The target was flagellar basal body rod protein FlgB, from a Bacillota bacterium.

Target sequence: MLGDNTLTILSKALDALSLRHEVIADNIANVNTPGFKAKYVRFEDELKAAASRGDLAAFRPVIEEDQLAVRADGNSVDIDLENARLAETSITYSAISQLVSSRFSLLKYVISEGRR

Starting binder: MTAVEILEILKAQKLEQFAQLGQNAKEAGKSDKVIGSYRDIYPPGEALFNDLLEMLKDVRAKNQ

Here is the predicted structure of the unmutated complex.
């Protein structure tokens, strides 16, 4: 009934969000590190394209380093933006994780009914 | 409930939670820059949920 592709898409999103969370936490930890350049993870367009082609195995999030607004010490971390991004990433991860849990419970119920 | 229906509910809850974070920053007297950071990432965050909804609908249509 529901395919592994649904859970695969969600799993790939969770993996990418986990990487995004890690990269943001790294930026925050280095807010006072001279010369540090903030990094960002992009994945949404890439995941959508991979899902459309049915080629989720090739999906890879992209880590970007490139912040033009640098401080006098060469650091590009904007702590206010990073904190907001961390909160957004955490909330999104929680939502997708909850969806996965709900899908697992439904699949378990369907299997016990002996249908699919 | 279908995956699409569940995701619609979670999207609404996420948007409410994020709006609350911005409001909390405002009530705490944070600067306009801090409050604005929550607003600046809100529309892209909503777009992610819309993209996921689209992907889940496409998977069902393509594989069925």
């Amino acid at each position: 009934m529901l395919g592994d592709n649904t859970l695969t898409i969600l799993s790939k999103a969770l993996d990418a969000l986990s990487l995004r969370h890690e990269v943001i936490a790294d930026n925050i930890a280095n807010v006072n590190t001279p010369g540090f350049k903030a990094k960002y993870v992009r994945f949404e367009d890439e995941l959508k394209a991979a899902a459309s082609r049915g080629d989720l195995a090739a999906f890879r999030p992209v880590i970007e380093e490139d912040q033009l607004a640098v401080r006098a010490d060469g650091n590009s971390v904007d702590i206010d933006l990073e904190n907001a991004r961390l909160a957004e990433t955490s909330i999104t991860y929680s939502a997708i994780s909850q969806l996965v849990s709900s899908r697992f419970s439904l699949l378990k119920y369907v299997i016990s009914e002996g249908r699919r | 409930m279908t995956a699409v229906e569940i995701l619609e509910i979670l999207k609404a809850q996420k948007l409410e939670q994020f709006a609350q974070l911005g409001q909390n920053a405002k009530e705490a007297g944070k600067s306009d820059k801090v409050i604005g950071s929550y607003r600046d990432i809100y529309p892209p965050g909503e777009a992610l949920f819309n993209d996921l909804l689209e992907m889940l609908k496409d998977v069902r249509a393509k594989n069925q």

Every structure and binding effect here came from computation rather than measurement.

Trial 1 made two edits in the binder's second helix, Y38→W and V59→Y. Y38 had rested against the target's A84, while V59 only grazed its N5, T6 and I9. With both in place, the binder was predicted to bind far worse. No reliable bound arrangement emerged. Either larger ring may have been hard to accommodate, and the starting design remained the template, our running best.

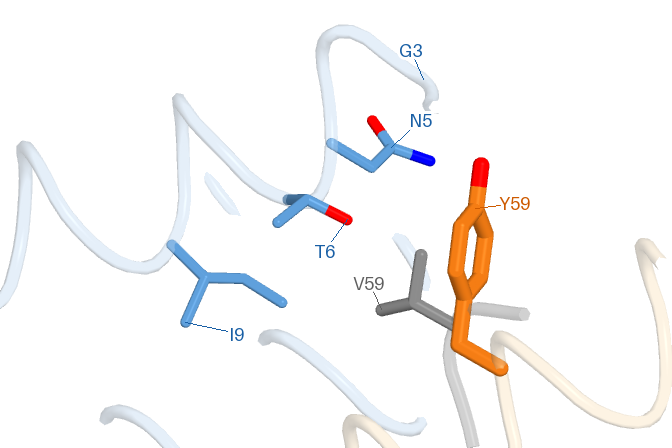
V59→Y laid onto the earlier pose near the target's N5, T6 and I9, with the old side chain gray, the new one orange and target residues blue. Here and below, any dashes link polar atoms that lie close in one sampled model; only those that persist from model to model count as bonds in the text.

Trial 2 combined T2→L, K14→Q and I41→W. T2 had brushed the target's R103. K14, in the first helix, lay against its E88, I91 and T92 and formed a salt bridge with E88, while I41 met its A84, R85 and E88. The variant showed greatly reduced predicted binding. Again there was no dependable pose, perhaps because of the lost charge or the bulky tryptophan.

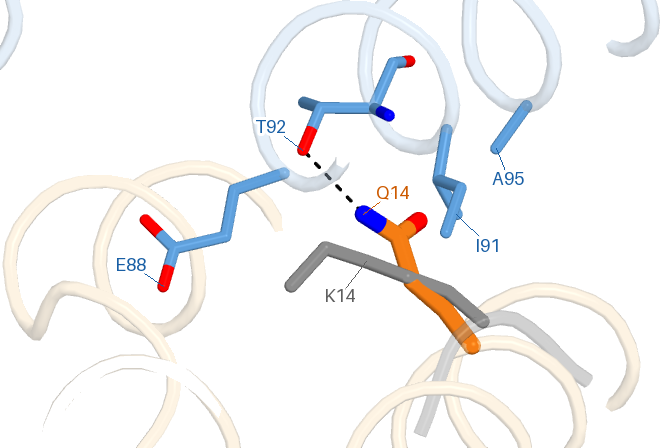
K14→Q beside the target's E88, I91, T92 and A95.

Trial 3 tried I6→E, where the first-helix isoleucine had touched the target's L99 and S102. My expectation from the prediction was that this greatly strengthened binding. The glutamate kept the L99 contact, hydrogen-bonded to S102 and formed a salt bridge with R103, which also gained a hydrogen bond from the binder's M1 backbone. An acid probably suited this polar edge, and the variant became the template.

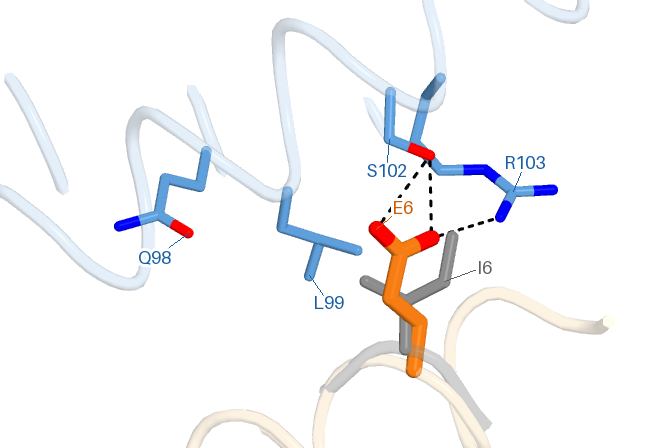
I6→E among the target's L99, S102 and R103.

Trial 4 brought A3→L, E6→Q and K33→E. A3 had leaned on the target's R103, E6 held the contacts just described, and K33, in the second helix, paired with the target's D78 and D80. Engineered into the template, these edits sharply loosened predicted binding. L3 met the target's T6 and L99 instead, Q6 kept the hydrogen bond without the salt bridge, and E33 made no lasting contact. An acid facing aspartates was a plausible culprit, though it was not tested alone.

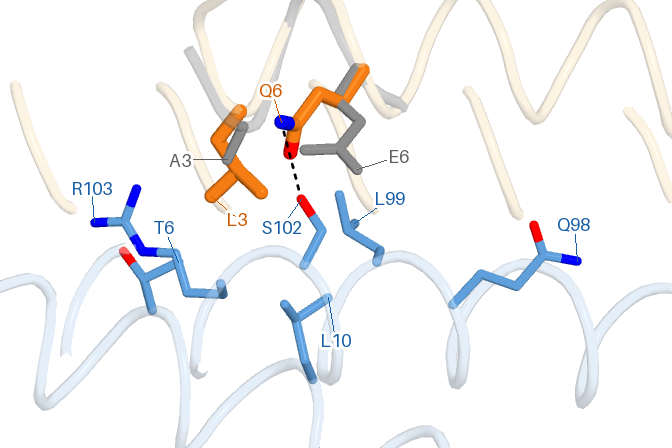
E6→Q and A3→L near the target's T6, L99, S102 and R103.

Trial 5 made F18→K, Y38→I and L56→N. F18 had covered the target's E88 and I91, Y38 its A84, and L56 its T6 and I9. These edits in the binder greatly weakened computed binding. No convincing complex formed, possibly because too much nonpolar surface went at once.

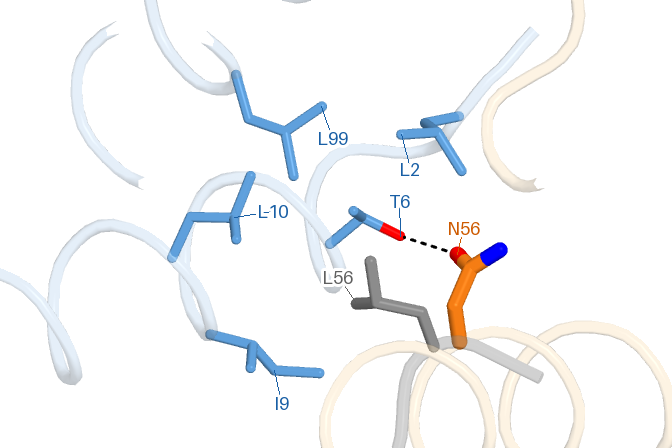
L56→N near the target's T6, I9 and L10.

Trial 6 reversed a charge with R39→E, at a second-helix position without steady target contact. With it in place, the binder was expected to bind worse. The glutamate also stayed clear of the target, so the contacts did not explain the loss.

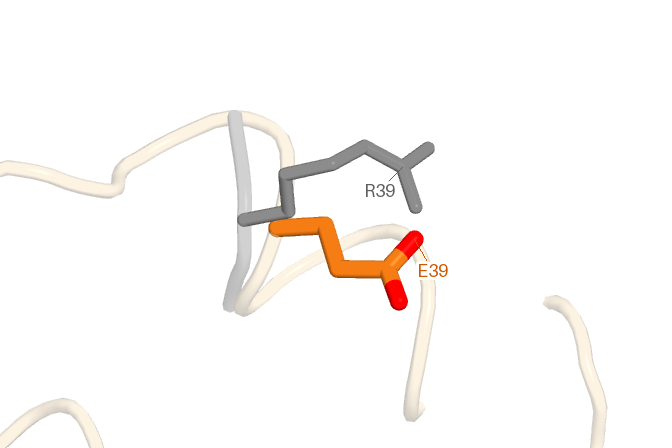
R39→E, with no target residue close enough to draw.

Trial 7 combined L21→Y, L56→M and V59→A. L21 had touched the target's I91, L56 its T6 and I9, and V59 its D4 and N5. This variant showed much poorer modelled binding. Y21 added contact with A87, but M56 lost I9, A59 scarcely reached N5, and the binder's E6 lost its salt bridge. Thinner packing toward the end of the second helix may have contributed.

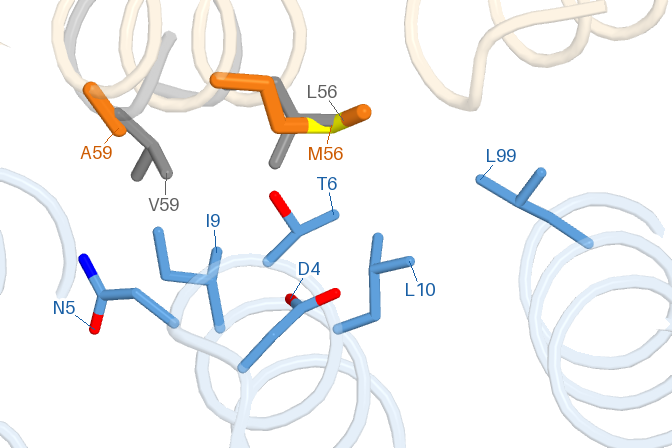
L56→M and V59→A facing the target's D4, N5, T6 and I9.

Trial 8 tried E6→I, M55→I and R60→E. E6 had engaged the target's L99, S102 and R103, M55 nestled among its I9, L47, K48 and A51, and R60 had no regular partner. My reading was that predicted binding weakened greatly. I6 gave up the polar bonds, the shorter I55 missed L47, and E60 remained unengaged. Undoing trial 3 probably accounted for part of this.

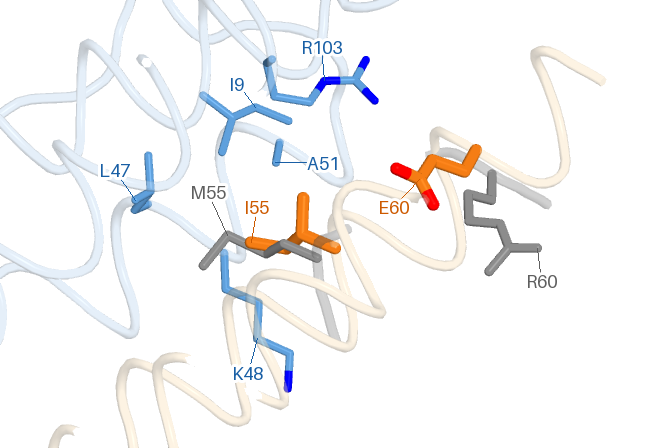
M55→I and R60→E, with the target's I9, L47, K48, A51 and R103.

Trial 9 paired V34→A with D58→E in the second helix. V34 had sat against the target's D80, and D58 had no consistent contact. Built into the template, the pair tightened predicted binding. A34 still touched D80, E58 just reached the target's S52, and the binder's L21 picked up A87. These small shifts offered no clear explanation, and both edits were carried forward.

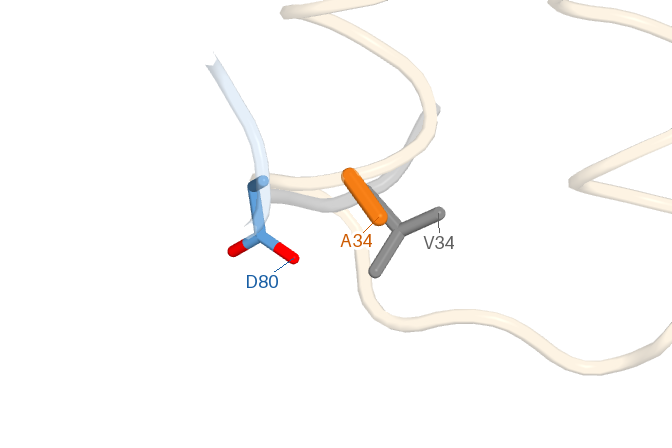
V34→A beside the target's D80.

Trial 10 made K26→I, P44→K and G45→M. Neither K26 nor P44 had held on to the target, and G45 only skimmed its E88. Together, the edits strengthened computed binding. I26 and K44 stayed out of contact, while M45 packed against the target's E88 and I91, although the binder's L21 let go of A87 and I91. Methionine may have filled a gap, and replacing proline and glycine may have steadied the second helix. All three joined the template.

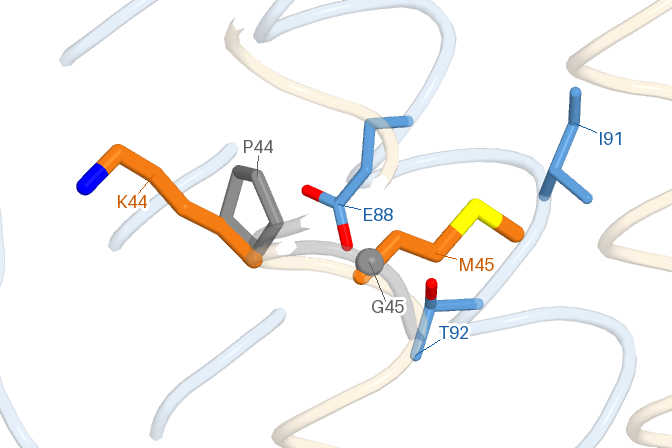
G45→M and P44→K near the target's E88, I91 and T92.

Trial 11 tested K62→M, where the lysine, late in the second helix, had barely met the target's S52. With this edit, the binder was predicted to bind far worse. Methionine found no stable partner and the pose shifted, a larger effect than so faint a contact could explain.

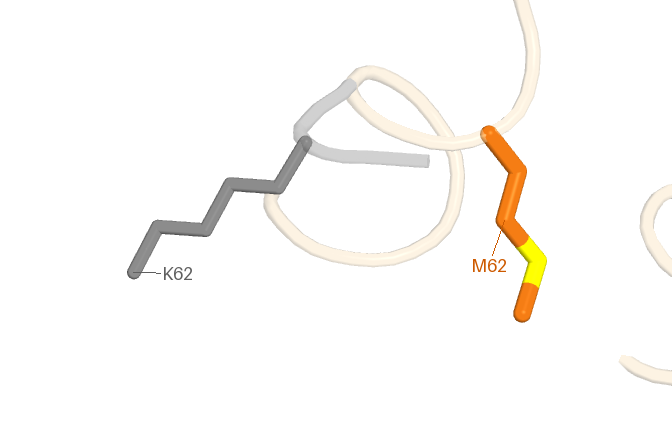
K62→M, with the old binder laid onto the new pose and no target residue close enough to draw.

Trial 12 tested E6→W, replacing the glutamate that met the target's L99, S102 and R103. The variant showed essentially unchanged predicted binding. Tryptophan retained only L99, so the polar bonds were apparently dispensable here, perhaps offset by the ring's broad surface. The template kept E6.

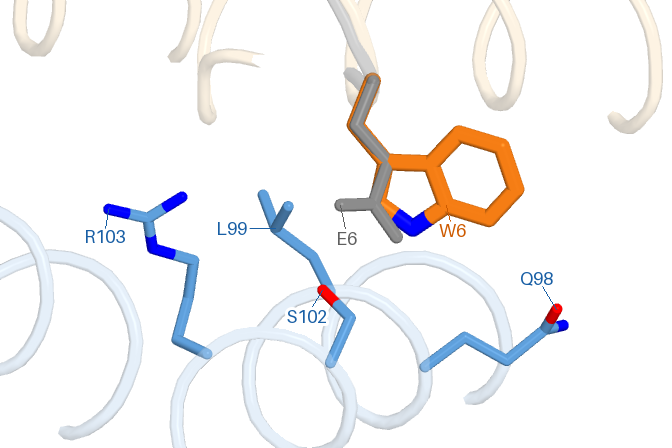
E6→W near the target's L99, S102 and R103.

Trial 13 combined M1→L, F18→A and D51→Y. M1's backbone had bonded to the target's R103, F18 covered its A87, E88 and I91, and D51 paired with its K48 while lying near the like-charged D45. Going by the prediction, I expected weaker binding. L1 kept the backbone bond, Y51 traded the salt bridge for packing on E44 and K48, and A18 lost touch. Removing the phenyl ring or the salt bridge could have been costly.

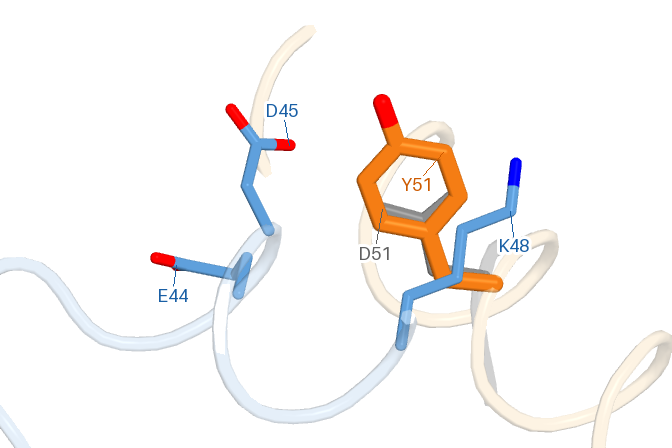
D51→Y beside the target's E44, D45 and K48.

Trial 14 brought L48→P, L56→M and K62→I. L48 had rested on the target's F43 and E44, L56 on its T6 and I9, and K62 lightly on its S52. Introduced into the template, they severely loosened modelled binding. No trustworthy pose remained. A mid-helix proline was one suspect, but replacing K62 had already been costly by itself.

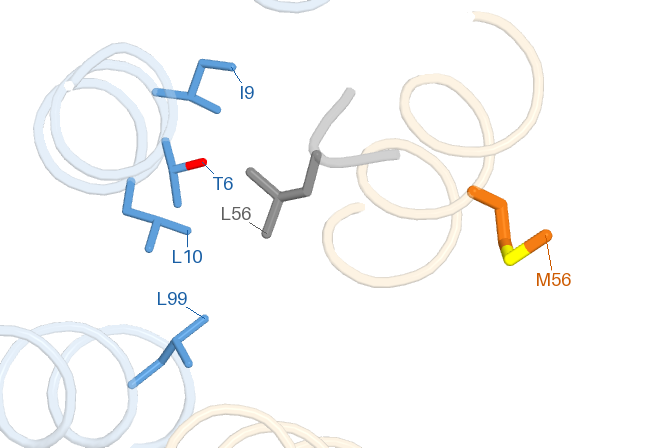
L56→M laid onto the earlier pose near the target's T6, I9 and L10.

Trial 15 made F18→N alone, removing the ring that lay across the target's A87, E88 and I91. This edit in the binder weakened predicted binding. Asparagine hardly reached I91, suggesting, in line with the lysine and alanine variants, that this position needed a large nonpolar surface.

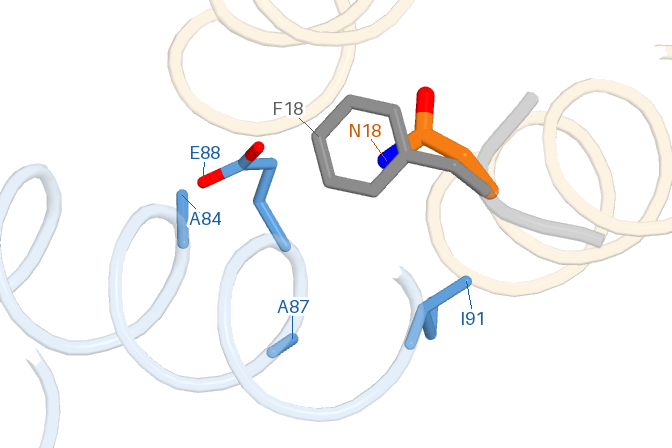
F18→N facing the target's A87, E88 and I91.

Trial 16 shortened its neighbor with Q17→N, where glutamine had touched the target's I91. With it in place, the binder was expected to bind about the same. Asparagine lost that contact, which was probably peripheral, and the template stood.

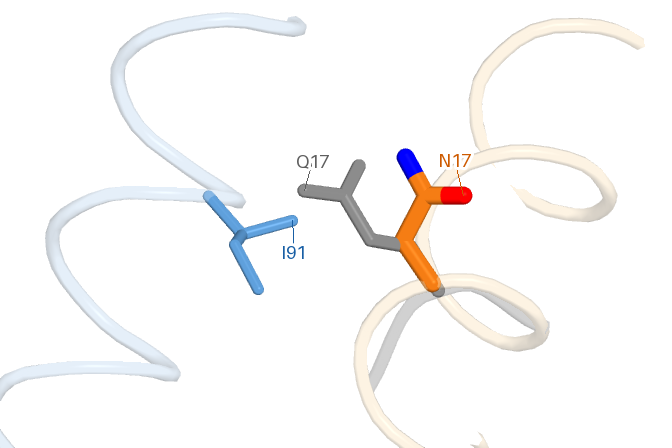
Q17→N near the target's I91.

The best design was therefore the template from trial 10, carrying I6→E, K26→I, V34→A, P44→K, G45→M and D58→E. It had a confidently modelled interface and was predicted to bind far better than the start.

Final binder: MTAVEELEILKAQKLEQFAQLGQNAIEAGKSDKAIGSYRDIYPKMEALFNDLLEMLKEVRAKNQ

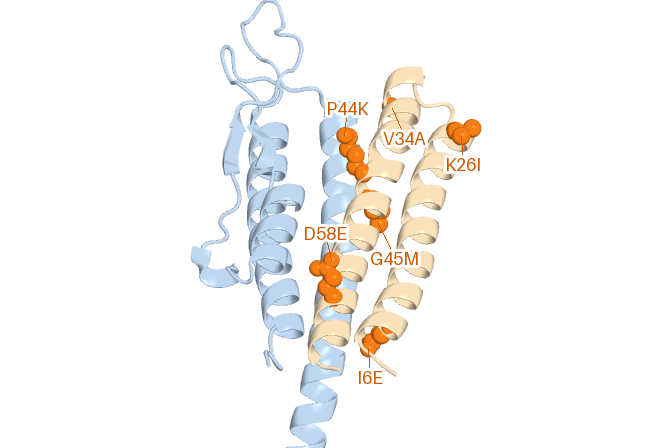
The whole final complex, with the target pale blue, the binder pale orange and side chains that differ from the start as orange spheres.

So what did this target want? The predictions favored broad nonpolar packing from both helices. The binder's F18 and M45 covered the target's E88 and I91, with the best evidence for the ring at 18. The binder's L7, L10, F49 and L52, never varied, lay along the target's T92 to L99 stretch, while its L48 met F43 and its M55 and L56 met I9.

Around that core, the predictions favored glutamate over isoleucine at binder position 6, facing the target's S102 and R103, although tryptophan served about as well. The best design also kept K33 opposite the target's D78 and D51 opposite its K48, neither tested alone.

The edits to avoid were small polar replacements for F18 and, despite their scant contacts, R39→E and K62→M. On the weaker evidence of combined edits, the predictions also discouraged an acid at 33, proline at 48, tryptophan at 38 or 41, and replacing L56.